The target is a polyketide cyclase from Pseudomonadota: MKTSQLTAKTLSAAALAAAMISSPALAQTAMTSDAARQLVEPFYSMLTQPGTKDVRAIAEKFLTPEWKSYSDDTNFKGREAFINQVMGFGKLIPDLKWEIREVMVAGDRVVVRSTFSGTPQGPMFGMPTNGKSFQAMAIDIHTLQNGKSVAVYHIEDWASALRQLSVK

The starting nanobody, numbered sequentially along the chain, is: QVQLVQSGGGLVQAGGSLRLSCAASVRVTRILEMGWYRQAPGKQRELVADIDSFGDPFYADSGKGRFTISRDNAKNTVYLQMNRLKPEDTAVYYCHAEYYDGVIRPAWGQGTQVTVSS

Computed backbone of the complex, before any changes:
Amino acid sequence: MKTSQLTAKTLSAAALAAAMISSPALAQTAMTSDAARQLVEPFYSMLTQPGTKDVRAIAEKFLTPEWKSYSDDTNFKGREAFINQVMGFGKLIPDLKWEIREVMVAGDRVVVRSTFSGTPQGPMFGMPTNGKSFQAMAIDIHTLQNGKSVAVYHIEDWASALRQLSVK
Amino acid sequence: QVQLVQSGGGLVQAGGSLRLSCAASVRVTRILEMGWYRQAPGKQRELVADIDSFGDPFYADSGKGRFTISRDNAKNTVYLQMNRLKPEDTAVYYCHAEYYDGVIRPAWGQGTQVTVSS
Repeated sequence: MKTSQLTAKTLSAAALAAAMISSPALAQTAMTSDAARQLVEPFYSMLTQPGTKDVRAIAEKFLTPEWKSYSDDTNFKGREAFINQVMGFGKLIPDLKWEIREVMVAGDRVVVRSTFSGTPQGPMFGMPTNGKSFQAMAIDIHTLQNGKSVAVYHIEDWASALRQLSVK
Repeated sequence: QVQLVQSGGGLVQAGGSLRLSCAASVRVTRILEMGWYRQAPGKQRELVADIDSFGDPFYADSGKGRFTISRDNAKNTVYLQMNRLKPEDTAVYYCHAEYYDGVIRPAWGQGTQVTVSS
């Protein structure tokens, strides 16, 4: 069963004052964590084994044309550059796997904590990978409008991944 | 960090050719991909061409068939050969790279003007 939908409304201050004794607090309409997980799932599907999927089709369905992926407050890449980078990671790490661990909702924002893992088939960021596998954490903050992502802020623990790959 | 040093550009007649070059600084060790974006007056910056570390290129529709991107990984340098230039190609061209320095970050060149006269 789909998670319960919480109805959350910011009712008037007068309604809150009148509810102090006899009226129930009005539930705010909010997207549930389960609904949010379902909405953002395509993002992680295209990041998992990208070489086996039509990444462009998934990205164009889920991401708006003006979508921006922010690596910090000012630097971003657009949807096309993101698609190209994902396809490149799919060539380097054919078994790349990106698993949602936790989803939190804050208004129009969806925060996803995930684990990503794989076995690079050659040097990564110019460093030997030694046939080893890695597992590391990532966090994404998606801004959703009308069921599509309009932006993401993201960070991945690539430093941990590289340390794991450099061990003999 | 990464500094991107651009060269090339300038004024050319329609139908002409230009070659843009962009070299990452000697302080760079971890380049993933490099490419060019452009920004025409009154327009947003748009991807023109990109090339990954395997040498696989991507071309936006605006330059497909006329532009060729190539990469010299040993020199961390990317080249954009632009042929059969049109007045619509007039823009500031920005070199772009994605690199690793603890996280994956972008770097941008300062831009170079390309002007195509009719």

Every structure and outcome below comes from prediction, and none has been measured.

Step 1 makes Y100->F in CDR3 of the starting nanobody, our initial template, and it underperforms in silico. The binder's tyrosine lies against target F125, W158 and L162, whereas the phenylalanine variant cannot be placed reliably on the target. Only a hydroxyl is removed, and it has no identified hydrogen bond to the target, so the contacts leave the loss unexplained.

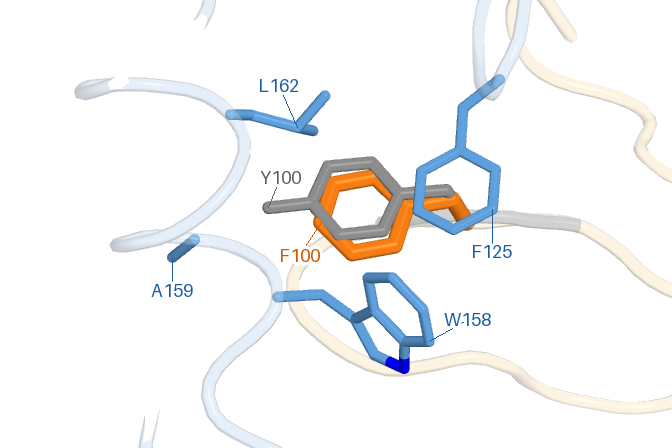
Y100->F, with the old side chain in gray, the new one in orange and target F125, W158, A159 and L162 in blue. In every panel, a dashed line is a polar contact in that particular model; the text follows the consensus of the predictions, so the two can differ.

Step 2, D50->G + F58->T in CDR2, is predicted to be tolerated, with no gain to justify changing the template. Binder D50 only grazes target N84, and glycine makes no consistent contact. Threonine at 58 keeps the phenylalanine's contact with target N84 but gives up E80. Neither original side chain seems essential in this background.

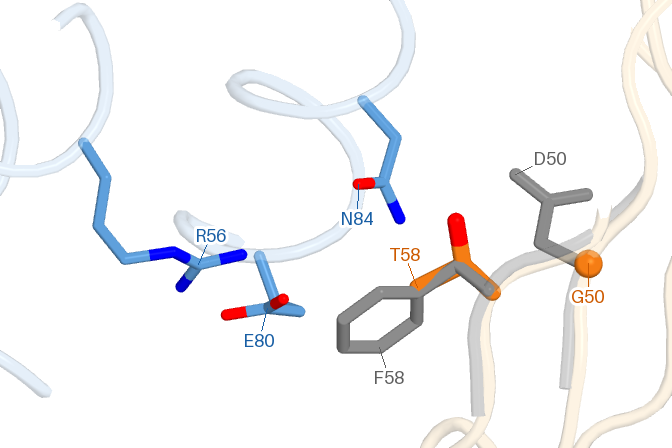
D50->G + F58->T beside target R56, E80 and N84.

In step 3, L32->F is disfavored by the calculation. This CDR1 leucine nestles against two target aromatics, F89 and F125, and with phenylalanine there the binding mode becomes uncertain. A hydrophobic patch does not automatically reward a bigger hydrophobe, and a rigid ring may simply fit this space less well.

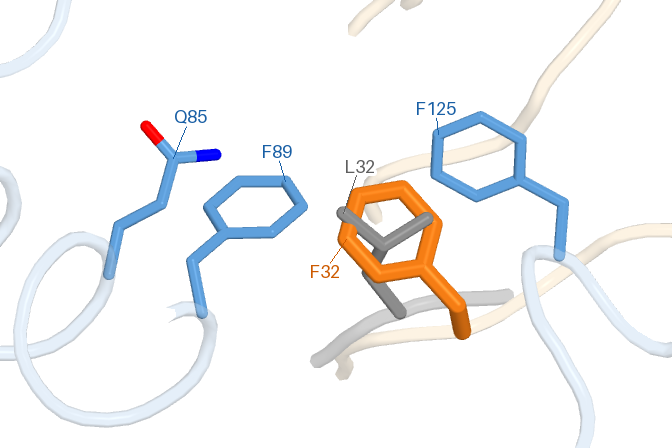
L32->F with target Q85, F89 and F125.

Step 4 tries T29->F + L32->M in CDR1, a pair expected to hurt. In the template, T29 just brushes target F125, while L32 contacts both F89 and F125. The variant yields no dependable complex to inspect, so the cost could come from the added bulk at 29, the more flexible chain at 32, or both.

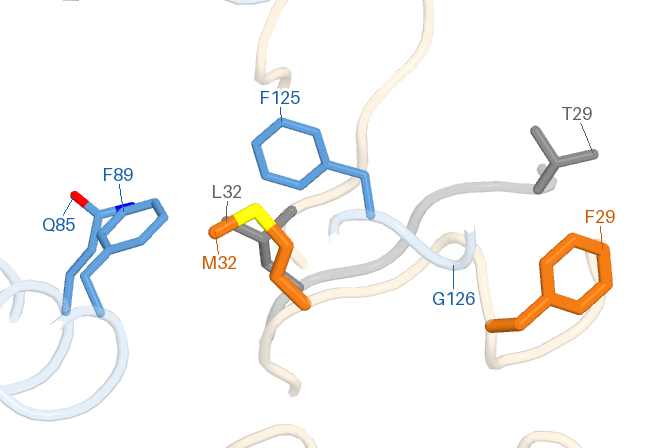
T29->F + L32->M near target Q85, F89, F125 and G126.

F54->Y, step 5, underperforms badly in silico. The CDR2 phenylalanine rests against target K91 and L92, where a ring can cover both the leucine and the hydrocarbon stem of the lysine. The tyrosine variant has no trustworthy placement, and the old contacts do not reveal why one hydroxyl costs so much on this template.

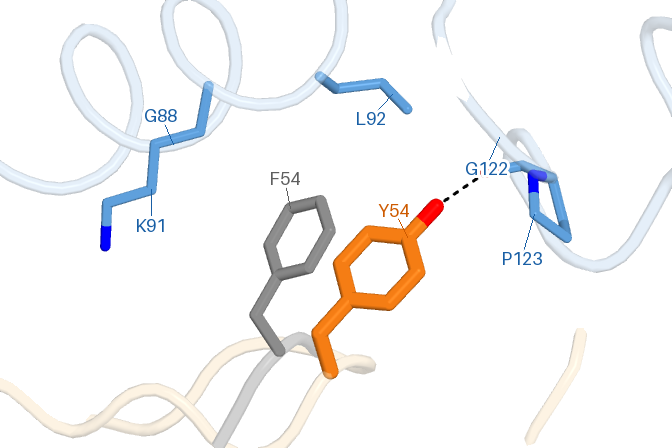
F54->Y alongside target G88, K91, L92, G122 and P123.

Step 6 combines R30->Q + Y100->K and is predicted to be severely damaging. Binder R30 in CDR1 and Y100 in CDR3 both lean on target F125, and Y100 also covers W158 and L162. The variant's position is unresolved. Putting a charge in place of a ring on this greasy surface is a plausible cause, though the two substitutions are not tested separately.

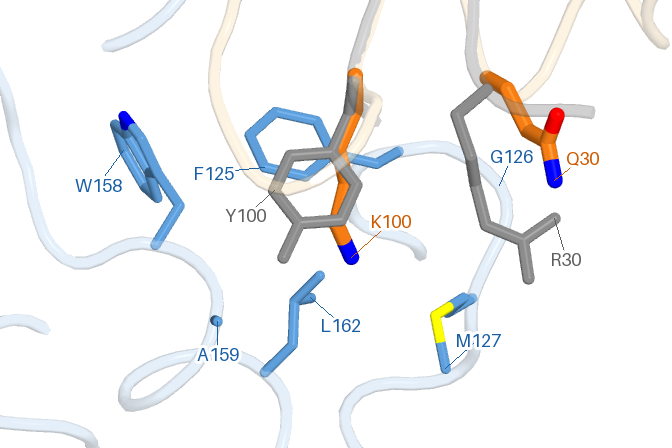
R30->Q + Y100->K laid onto the earlier design's pose, near target F125, M127, W158 and L162.

Step 7 is D52->N in CDR2, which is favored by the calculation and becomes the template. The aspartate forms a salt bridge with target K91. Asparagine instead sits against target N84 and hydrogen bonds to both its side chain and its backbone. An amide can donate hydrogen bonds as well as accept them, which probably suits this site better than a carboxylate. Nearby, binder F54 gains contact with target G88 and the backbone of binder D56 bonds to N84, although binder F58 loses its N84 contact.

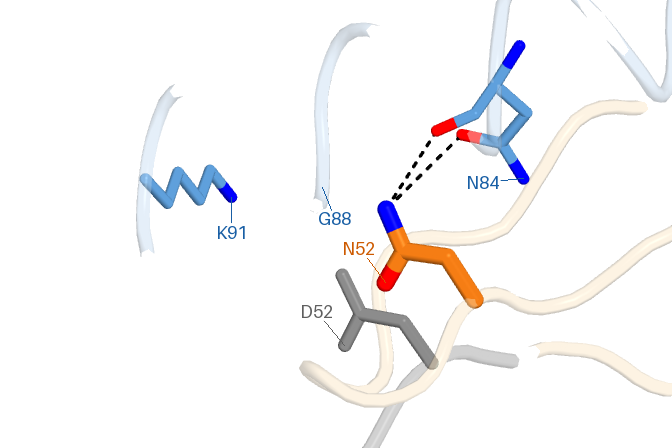
D52->N with target N84, G88 and K91.

With E33->N + P106->E, step 8 outperforms the template by a wide margin in silico, and both substitutions are carried forward. In CDR1, E33 only skims target K77, A81 and Q85, while asparagine settles against Q85. In CDR3, proline touches only target N75. Glutamate keeps that contact, adds F76 and a hydrogen bond to its backbone, and forms a salt bridge with K77. Binder W108 also reaches target F76. Fuller engagement of this target strand is an attractive explanation, but the credit belongs to the pair.

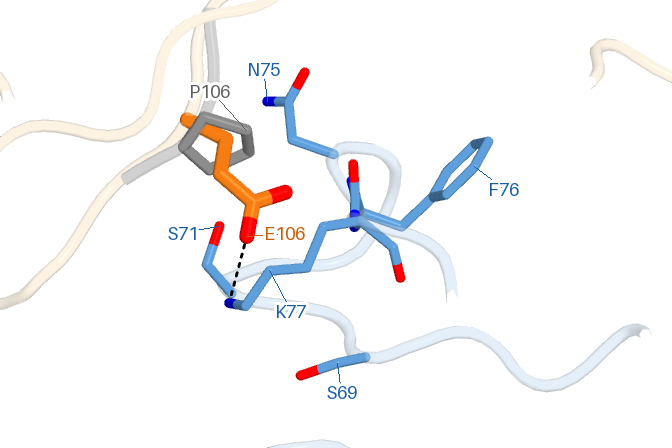
P106->E beside target S69, S71, N75, F76 and K77.

Step 9, N33->I + F54->S, is expected to hurt. Isoleucine at 33 contacts target A81 and N84 instead of Q85, and the small serine hardly reaches the target's G88, K91 and L92 surface that phenylalanine covers. Binder L47 and D50 also lose target A81, and binder W108 loses a hydrogen bond to N75. Uncovering the helix may be the problem, although position 33 could contribute too.

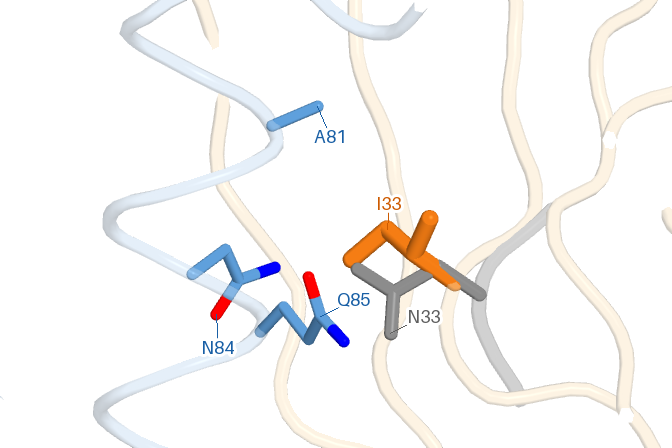
N33->I near target A81, N84 and Q85.

The calculation is indifferent to step 10, R30->F + R105->N, so the template stays. Binder R30 has only a glancing contact with target F125 at this stage, and phenylalanine lies against both F125 and G126. In CDR3, asparagine at 105 turns a marginal contact with target S71 into a hydrogen bond. Extra contacts do not necessarily make a better prediction.

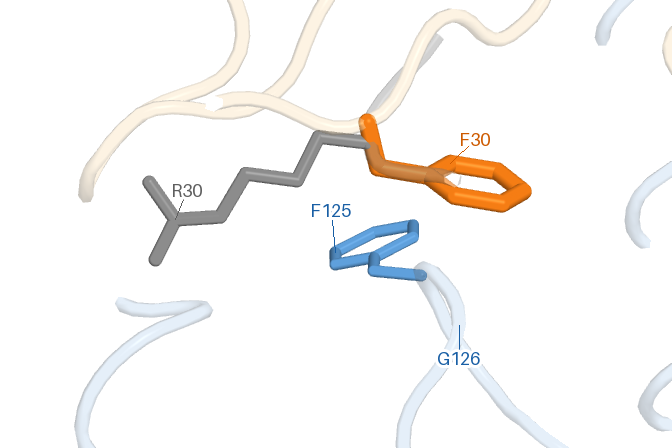
R30->F with target F125 and G126.

Step 11 introduces N33->R + F58->L and is strongly disfavored by the calculation. Where asparagine meets target Q85, arginine brings a positive charge close to target K77, the salt-bridge partner of binder E98 and E106. Leucine at 58 retains target E80 and adds A81, but binder L47 and D50 lose A81, and framework Y37 loses its hydrogen bond to the target's G78 backbone. Repulsion is a likely contributor, though it is not isolated here.

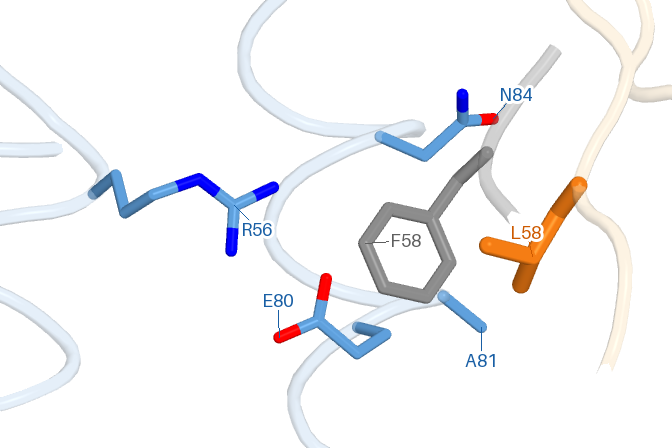
F58->L among target R56, E80, A81 and N84.

T29->S + E98->D, step 12, is predicted to be advantageous and gives the new template. Neither residue at 29 holds a lasting contact with the target. In CDR3, aspartate preserves the salt bridge to target K77 and the hydrogen bond to Q85, while shedding glutamate's packing against K77. Binder Y100 gains target A159. A shorter acid might make the same polar links with less flexibility to lose, but an indirect effect of serine on CDR1 is also possible.

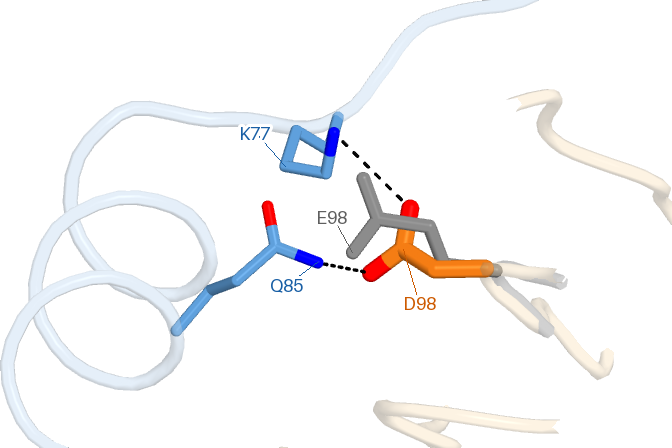
E98->D with target K77 and Q85.

Step 13, D98->T + Y100->W, comes out about level in silico and is not kept. Threonine touches target K77 but lacks the salt bridge and the Q85 hydrogen bond, while tryptophan covers the same target residues as tyrosine. Binder N33 gains hydrogen bonds to target Q85 and the A81 backbone, whereas CDR3 loses hydrogen bonds to A159 and S71 and a contact with I155. Gains may offset losses, and the acid at 98 appears replaceable in this combination.

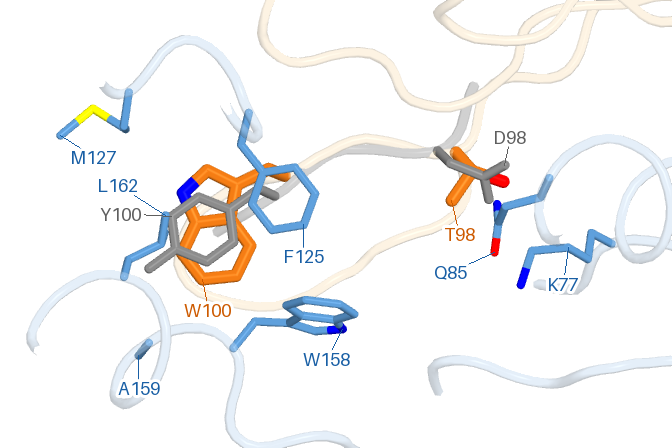
D98->T + Y100->W with target K77, Q85, F125, W158, A159 and L162.

In step 14, N52->R underperforms in silico. Arginine keeps a hydrogen bond to target N84 and reaches G88, but gives up asparagine's close fit against N84 and the bond to its backbone. The binder shifts: its N33 leaves target Q85, and its Y37 trades the G78 backbone bond for contacts with E80 and A81. The long side chain seems hard to accommodate without moving the rest of the interface.

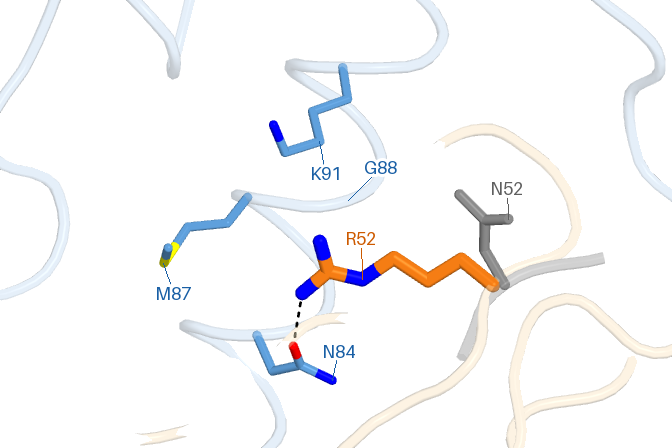
N52->R, with the old binder laid onto the new pose, near target N84, M87, G88 and K91.

Step 15 pairs N33->I + E106->I, which is expected to hurt a great deal. Isoleucine at 106 still touches target S71, N75 and F76, but the hydrogen bonds to S71 and the salt bridge to K77 disappear. Isoleucine at 33 contacts target N84 and Q85, while binder D98 loses its Q85 hydrogen bond. Both substitutions put hydrocarbon against polar groups, probably leaving some without good partners.

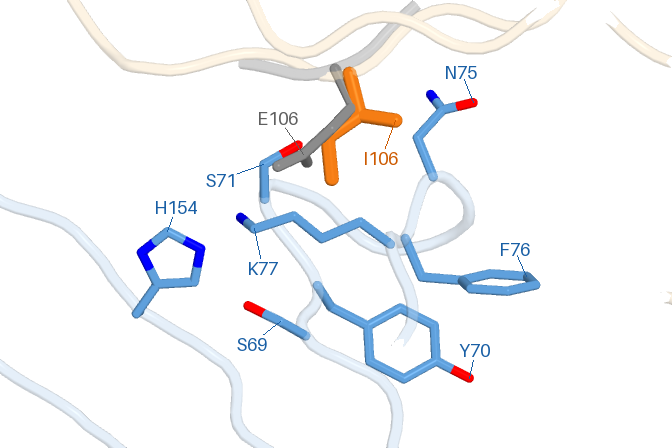
E106->I beside target S71, N75, F76, K77 and H154.

For step 16, L32->I + G102->V is predicted to be tolerated, and the template is unchanged. Isoleucine retains target F125 but loses F89. Valine at 102 in CDR3 keeps glycine's hydrogen bond to target A159. That bond joins the two backbones, which may explain why adding a side chain makes little difference.

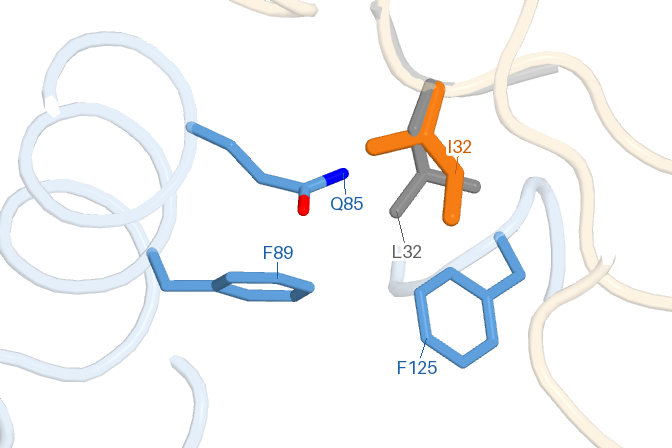
L32->I near target Q85, F89 and F125.

The calculation heavily disfavors step 17, N52->H + F54->I. Histidine keeps the bond to the target's N84 backbone and touches G88, but loses the side-chain bond and packing with N84. Isoleucine holds target K91 and L92 without G88. Binder N33, Y37 and D50 also lose their respective links to target Q85, G78 and A81. Some of these losses echo N52->R, suggesting that bulk at 52 is unwelcome, though removing the ring at 54 may matter as well.

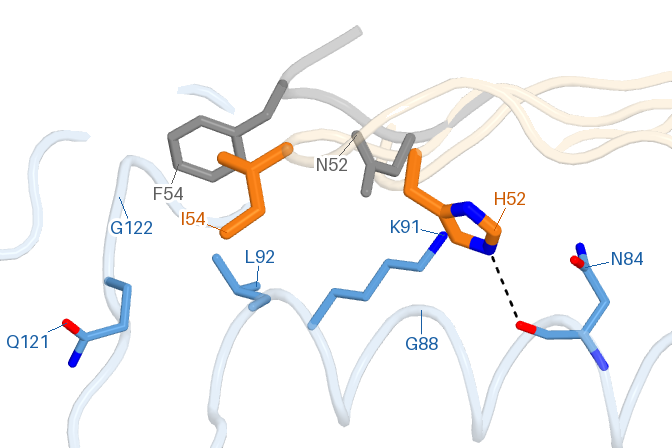
N52->H + F54->I, with the old binder laid onto the new pose, near target N84, G88, K91 and L92.

Step 18, R30->W + F54->Y, is neutral in silico and is not adopted. Tryptophan lies against target F125 and G126 but lacks arginine's hydrogen bond to the F125 backbone. Tyrosine keeps target G88, K91 and L92 and adds a bond to the L92 backbone, while binder Y100 loses target A159. The same F54->Y is strongly disfavored in step 5, so its effect apparently depends on the intervening substitutions or on the accompanying W30.

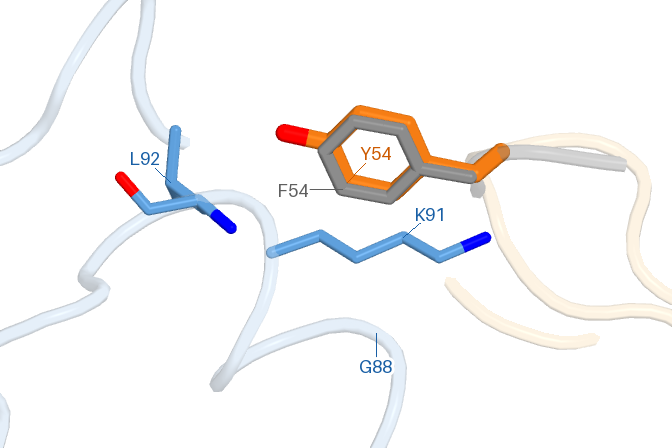
F54->Y with target G88, K91 and L92.

The best design overall is the template from step 12, carrying T29->S + E33->N + D52->N + E98->D + P106->E. It far outperforms the start in silico, and its interface is predicted with confidence.

Its sequence is: QVQLVQSGGGLVQAGGSLRLSCAASVRVSRILNMGWYRQAPGKQRELVADINSFGDPFYADSGKGRFTISRDNAKNTVYLQMNRLKPEDTAVYYCHADYYDGVIREAWGQGTQVTVSS

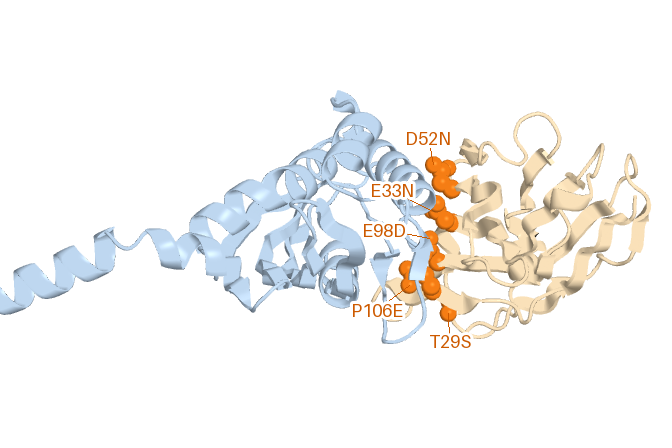
The whole final complex, with the target in pale blue, the binder in pale orange and the side chains that differ from the start as orange spheres.

On the polar part of this target, the predictions favor acids around K77 and compact amides against N84 and Q85. Binder E106 pairs with K77 and hydrogen bonds to target S71, supported by the more replaceable D98. Asparagine is the preferred residue of those tried at binder 52, and the only gain traced to a single substitution. Binder N33 meets target Q85, though its benefit is seen only together with E106. Framework Y37, L47 and W108 extend the interface along the target's N75 to A81 stretch.

On the hydrophobic patch of target F89, F125, W158 and L162, the predictions favor an aliphatic residue at binder 32 and tyrosine at 100, with tryptophan tolerated in the pairing tried. The untested binder I104 covers the same patch. They also favor keeping an aromatic ring at binder 54, over target G88, K91 and L92, while binder positions 30, 102 and 105 look more permissive. The binder changes to avoid, on this computed and partly paired evidence, are a positive charge at 33 or 100, phenylalanine at 32 or 100, a bulky residue at 52, loss of the ring at 54, and hydrophobic replacements for the polar side chains at 33 and 106.